The target is a helix-turn-helix type 11 domain-containing protein from Aquimarina.

Target sequence: MNIIIKQIELIERVDQLIRLQATGSPDDLAYRLGISKTKLYRIINTMKSLGAPIEYDIAIQSFVYAEAVGFTFGFYPRQQKHKKLHPFVS

Starting binder sequence: SEIAAMPLDERRRRLMRFLRVLRKQWRKDVKDEIREHGLPDPAEELAAYMAEFQEQARAYSREEMAL

The two are predicted to dock like this:
Amino acid sequence: MNIIIKQIELIERVDQLIRLQATGSPDDLAYRLGISKTKLYRIINTMKSLGAPIEYDIAIQSFVYAEAVGFTFGFYPRQQKHKKLHPFVS
Amino acid sequence: SEIAAMPLDERRRRLMRFLRVLRKQWRKDVKDEIREHGLPDPAEELAAYMAEFQEQARAYSREEMAL
Repeated sequence: MNIIIKQIELIERVDQLIRLQATGSPDDLAYRLGISKTKLYRIINTMKSLGAPIEYDIAIQSFVYAEAVGFTFGFYPRQQKHKKLHPFVS
Repeated sequence: SEIAAMPLDERRRRLMRFLRVLRKQWRKDVKDEIREHGLPDPAEELAAYMAEFQEQARAYSREEMAL
């Protein structure tokens, strides 16, 4: 039973699609993820509660980040999934 | 660089907030499942599901903090 991992994996999939501006409509995204729209909106609201500036852009039919640069919610990603103990220093 | 390593205190704080938000989402999902299936002891079932979440949250926290 991977409750935390499953929730994180869904958030990561949504984040990736938002960054690519390729989610589609809410119906399309829910269908692609294999979940209900109710669960999709729970995921979206969870991401917003974590500071994600998510908006829906009707013209391109995609959820988008209102700020295109530097958004991070939750934990700062480890570089390449735990490859390095610290990032580049100047 | 624009992306810098987050201080450990801030990272821990965000992890705890992250897990708290996920717990609320899980609790809602569990309550929906209990209601849909009409389980005989809703409070005990909810407690069991939330205990499972807590165990997994502790494991996830340990992994992410690289302890």

All structures here are predicted, and every effect on binding is computed from them rather than measured.

Let's talk about Trp26Val, in the binder's first helix. It is predicted to help binding, and the variant becomes the incumbent, the best design so far and the basis of the next round. Tryptophan rests against target Ile3, while the smaller valine keeps that contact and also meets target Gln7. Nearby, Gln7 exchanges a hydrogen bond with the backbone of binder Leu22 for one with binder Gln25. Removing the bulky ring may let this stretch of helix settle more comfortably.

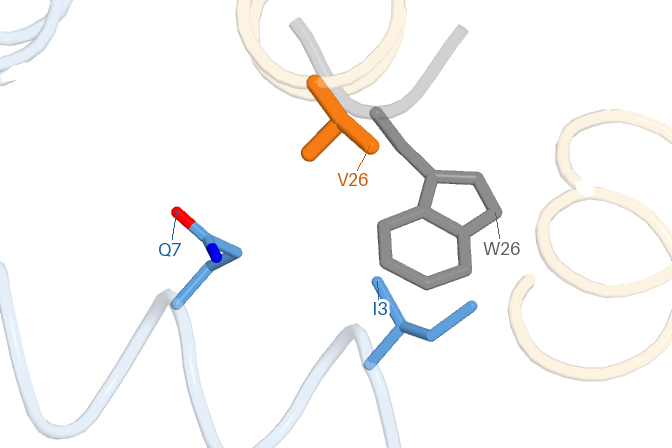
Trp26Val, with the old side chain in gray, the new one in orange, and target Ile3 and Gln7 in blue. In every panel, a dashed line is a polar contact in that particular model; a bond that most other predictions lack is treated as absent in the text.

After Leu15Gln, also in the first helix, predicted binding deteriorates, so leucine stays. Either side chain lies against target Phe73. The likely difference is the quality of that contact, since a polar amide is a poorer partner for an aromatic ring than leucine's hydrocarbon.

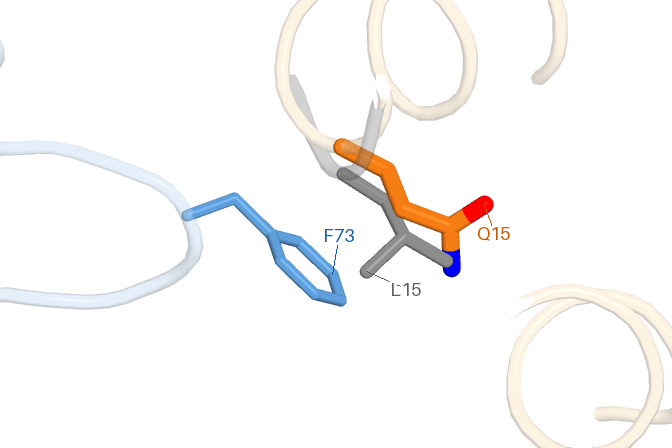
Leu15Gln beside target Phe73.

The binder is next altered by Leu22Gln. Its modelled grip loosens, and the incumbent stands. From the first helix, leucine contacts target Ile4 and Gln7. Glutamine forms a hydrogen bond to Gln7 but gives up Ile4, and binder Gln25 loses its own bond to Gln7. The mutation thus appears to sacrifice nonpolar packing merely to swap one polar partner for another.

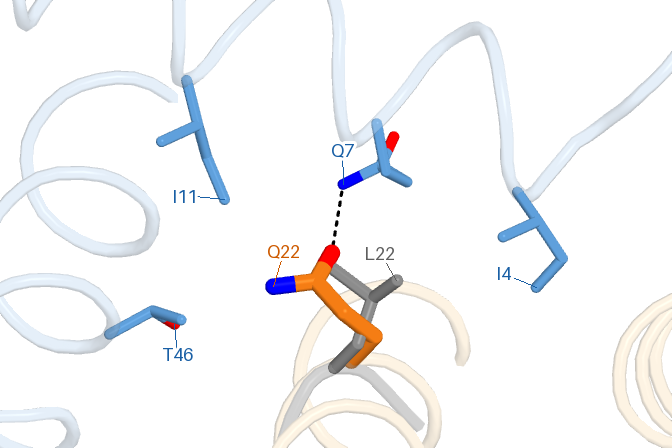
Leu22Gln among target Ile4, Gln7, Ile11 and Thr46.

Consider Met16Lys, Lys28Glu and Phe53Trp together. They help predicted binding, and all three pass into the new incumbent. In the second helix, tryptophan preserves phenylalanine's packing against target Ile3 and Ile4, and its ring NH allows an added hydrogen bond to target Gln7. In the first helix, residue 28 loses a backbone hydrogen bond to target Arg42 but stays against it, now with a complementary charge. Residue 16 has no lasting contact in either form. The new bond and the charge reversal are both plausible contributors, but this round cannot separate the mutations.

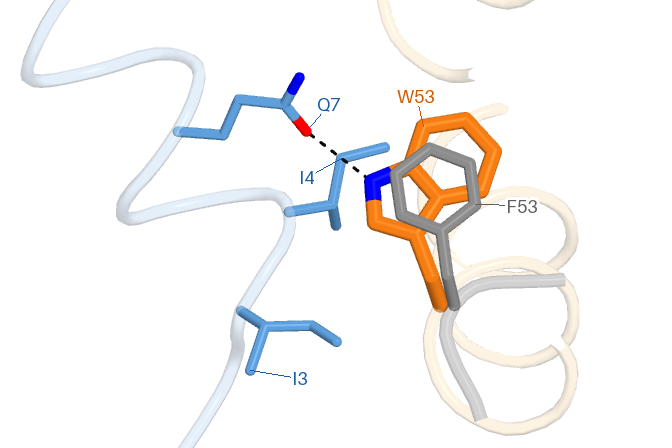
Phe53Trp with target Ile3, Ile4 and Gln7.

Binding of the target after Leu15Ile, Phe18Leu and Gln25Leu, all in the first helix, is predicted to deteriorate, and the set is dropped. Binder Phe18 spans a hydrophobic patch of target Ile8, Leu50, Phe71 and Phe73, whereas leucine reaches only Leu50 and Phe73. Binder Leu25 lies against target Arg42, Ile43 and Thr46 but cannot reproduce glutamine's hydrogen bond to target Gln7. Isoleucine at 15 still meets Phe73. The reduced coverage or the missing bond could explain the result, though neither is tested alone.

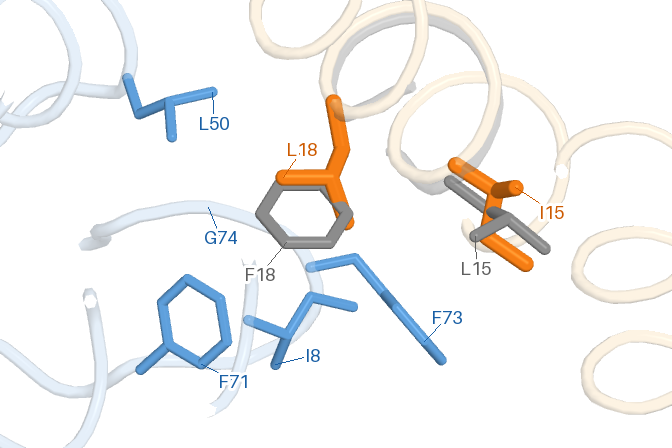
Phe18Leu and Leu15Ile facing target Ile8, Leu50, Phe71 and Phe73.

The next round alters the binder by Glu2Ser, Arg11Met and Leu22Val. Its computed grip loosens greatly, and none is kept. In the binder's opening loop, serine forfeits glutamate's salt bridge to target Arg78. Methionine at 11 leans on target Phe73, as arginine does. Leucine at 22 fits against target Gln7 and Ile8, but the shorter valine only grazes the target, and the hydrogen bonds to Gln7 from this position's backbone and from binder Gln25 disappear. Valine, which also suits helices less well, is a reasonable suspect, although the blame may be shared.

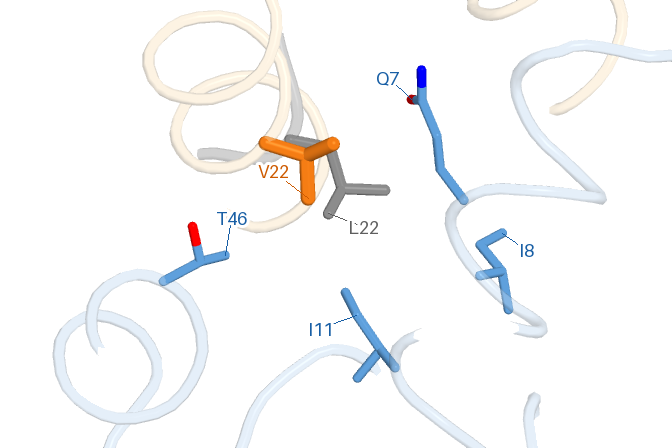
Leu22Val with target Gln7, Ile8, Ile11 and Thr46.

Now take Leu22Gly alone. It is predicted to hurt binding severely, and the incumbent is unchanged. The backbone hydrogen bond to target Gln7 survives, but the packing against target Gln7 and Ile8 goes with the side chain. The binder shifts on the target, and its Gln25 again loses the bond to Gln7. This suggests that leucine both fills space and holds its neighbors in position. Glycine's flexibility may also weaken the helix.

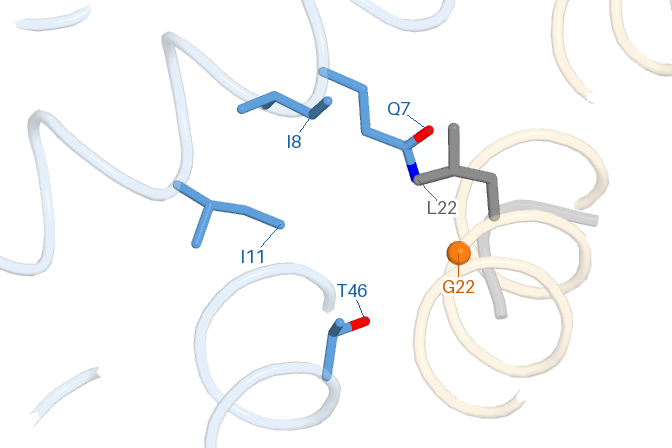
Leu22Gly amid target Gln7, Ile8, Ile11 and Thr46.

Predicted binding after Tyr60Leu, in the second helix, remains comparable, and the incumbent keeps its tyrosine. The aromatic side chain lies on target Ile5 and Ile8. Leucine meets target Phe88 instead, while binder Glu52 picks up a contact with target Ile3. The new packing may roughly compensate for the old.

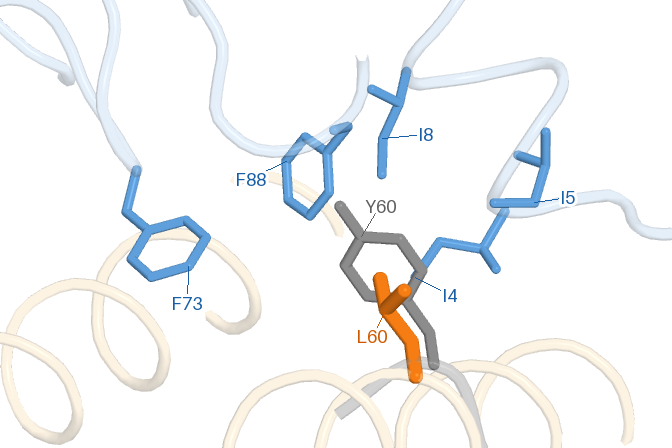
Tyr60Leu with target Ile4, Ile5, Ile8, Phe73 and Phe88.

The binder is altered by Glu64Met, near the end of the second helix. Its predicted grip tightens, making this variant the incumbent. Both residues touch target Phe73, but methionine offers the ring a flexible, nonpolar chain in place of a carboxylate that is costly to shield from water. Target Thr72 also gains a contact with binder Glu2 and a hydrogen bond with binder Arg14, so part of the benefit may be indirect.

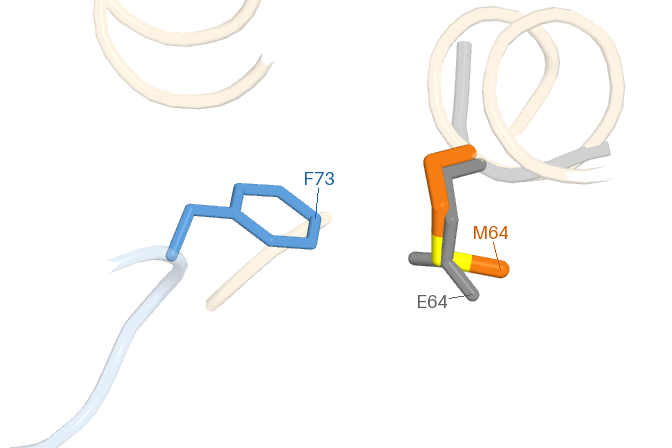
Glu64Met beside target Phe73.

Let's turn to Val26Glu. It leaves predicted binding essentially unchanged, and valine is retained. Glutamate sits against target Gln7 just as valine does, perhaps using its methylene groups while its charge stays in water. Taken with the first round, this suggests that being rid of tryptophan's bulk matters more here than having valine in particular.

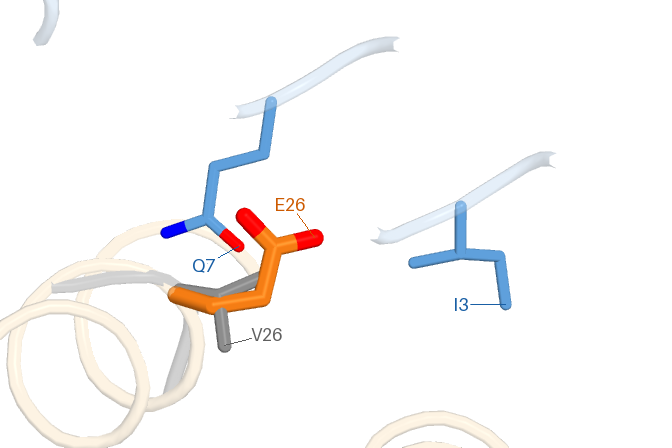
Val26Glu near target Ile3 and Gln7.

After Leu22Lys, modelled binding deteriorates sharply, and the mutation is discarded. Lysine touches target Gln7 and Ile11 but lacks leucine's contact with target Ile8. Gln7 also loses its hydrogen bonds to the backbone of binder residue 22 and to binder Gln25. A long side chain is evidently not enough, probably because a charge is poorly accommodated among the target's isoleucines.

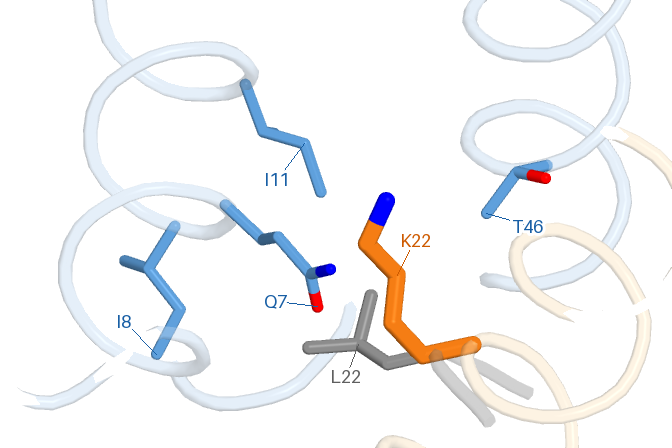
Leu22Lys among target Gln7, Ile8, Ile11 and Thr46.

The first helix is then altered by Leu15Tyr, Leu19Met and Val26Gln. The binder's expected grip becomes much looser, so the incumbent stands. Tyrosine maintains the contact with target Phe73, methionine settles on target Ile4 where leucine only brushes it, and glutamine at 26 makes just glancing contact with target Ile3 and Gln7. Elsewhere, binder Glu2 parts from target Thr72, binder Arg14 loses a hydrogen bond to it, and binder Ile3 leaves Phe73. The larger tyrosine might crowd this region, but no single mutation can be held responsible.

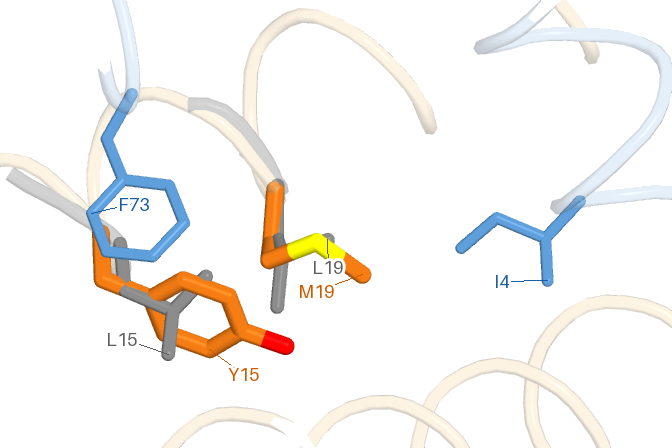
Leu15Tyr and Leu19Met with target Ile4 and Phe73.

Consider Asp32Gln, farther along the first helix. It makes no appreciable difference to predicted binding and is not carried forward. Aspartate forms a salt bridge with target Arg42, which the neutral glutamine scarcely reaches. The bridge seems dispensable, possibly because binder Asp29 already pairs with the same arginine.

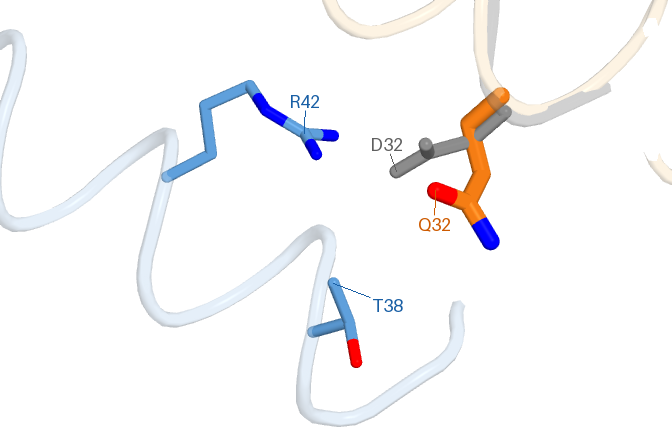
Asp32Gln near target Thr38 and Arg42.

Computed binding after Asp32Glu remains comparable, so aspartate stays. Glutamate is longer by a methylene group and preserves the salt bridge to target Arg42. Since neither lengthening the side chain nor removing its charge has much effect, this position appears to be a tolerant one.

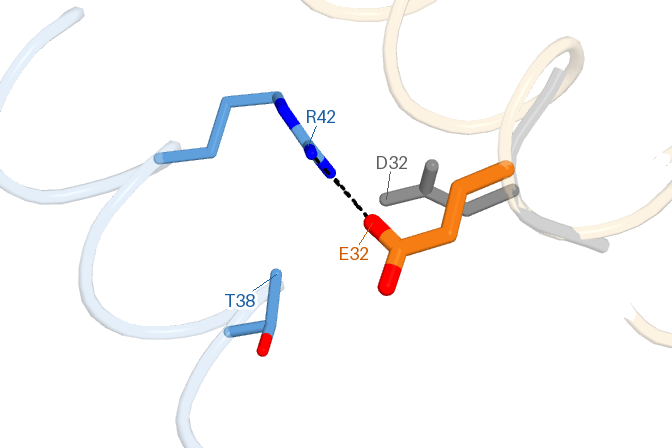
Asp32Glu with target Thr38 and Arg42.

The binder is altered by Gln56Tyr, in the second helix. Its grip is predicted to loosen, and glutamine is kept. Both side chains lie against target Asn2, Ile3 and Ile4, but only glutamine forms hydrogen bonds to the target backbone, at Met1, Ile3 and Ile4. Its compact amide can both donate and accept, and tyrosine's hydroxyl, at the far end of a rigid ring, probably cannot take up the same geometry.

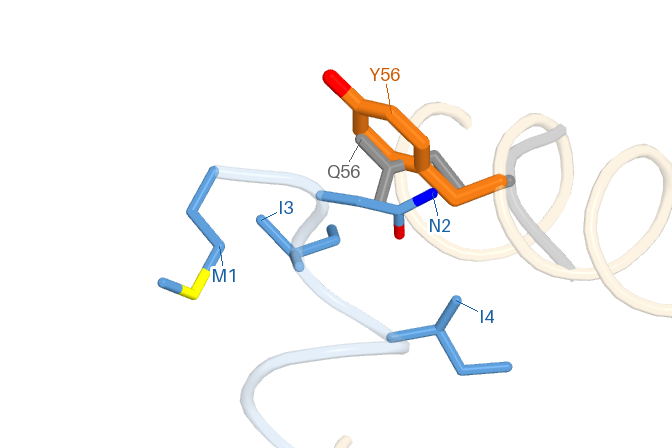
Gln56Tyr alongside target Met1, Asn2, Ile3 and Ile4.

Let's look at Glu2Thr, in the binder's opening loop. Predicted binding is about the same, and the incumbent remains. In this design glutamate simply rests against target Thr72, and threonine does likewise, so the contact does not seem to require a charge.

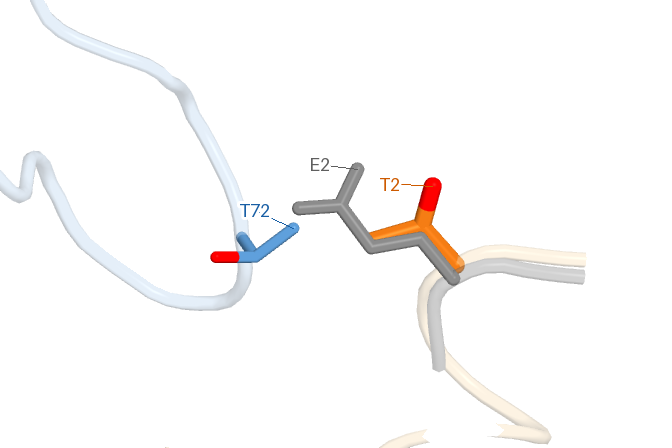
Glu2Thr beside target Thr72.

The best design overall is the incumbent established in the ninth round. It carries Met16Lys, Trp26Val, Lys28Glu, Phe53Trp and Glu64Met, ranks far above the start in predicted binding, and has a confidently modelled interface.

Final binder sequence: SEIAAMPLDERRRRLKRFLRVLRKQVREDVKDEIREHGLPDPAEELAAYMAEWQEQARAYSREMMAL

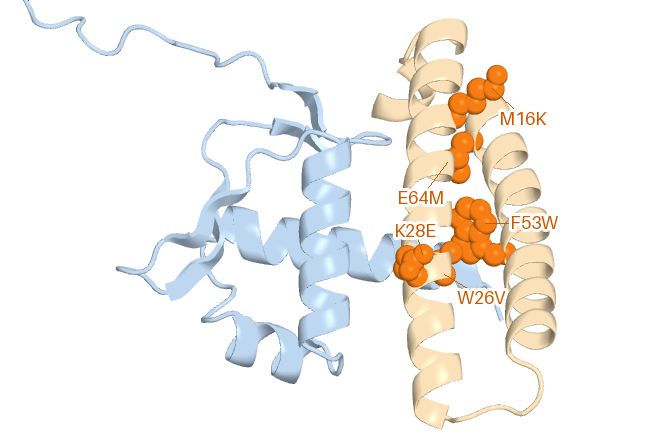
The whole final complex, with the target in pale blue, the binder in pale orange, and side chains that differ from the start as orange spheres.

Against this target, the predictions favor a hydrophobic center supported by well-placed hydrogen bonds. The clearest preference is for leucine at binder position 22, against target Gln7 and Ile8. Binder Phe18 covers the adjoining nonpolar patch, although its contribution is never isolated, and target Phe73 is well served by leucine at binder position 15 and methionine at 64. Among polar contacts, the models favor binder Gln56 for bonding to the backbone at the target's amino terminus. The best design also engages target Gln7 through binder Gln25 and Trp53, and sets acidic residues around target Arg42.

The predictions argue against shrinking binder residue 22 or making it polar or charged, and against glutamine at 15, tryptophan at 26 and tyrosine at 56. They leave more freedom at binder positions 2, 32 and 60, and accept either valine or glutamate at 26.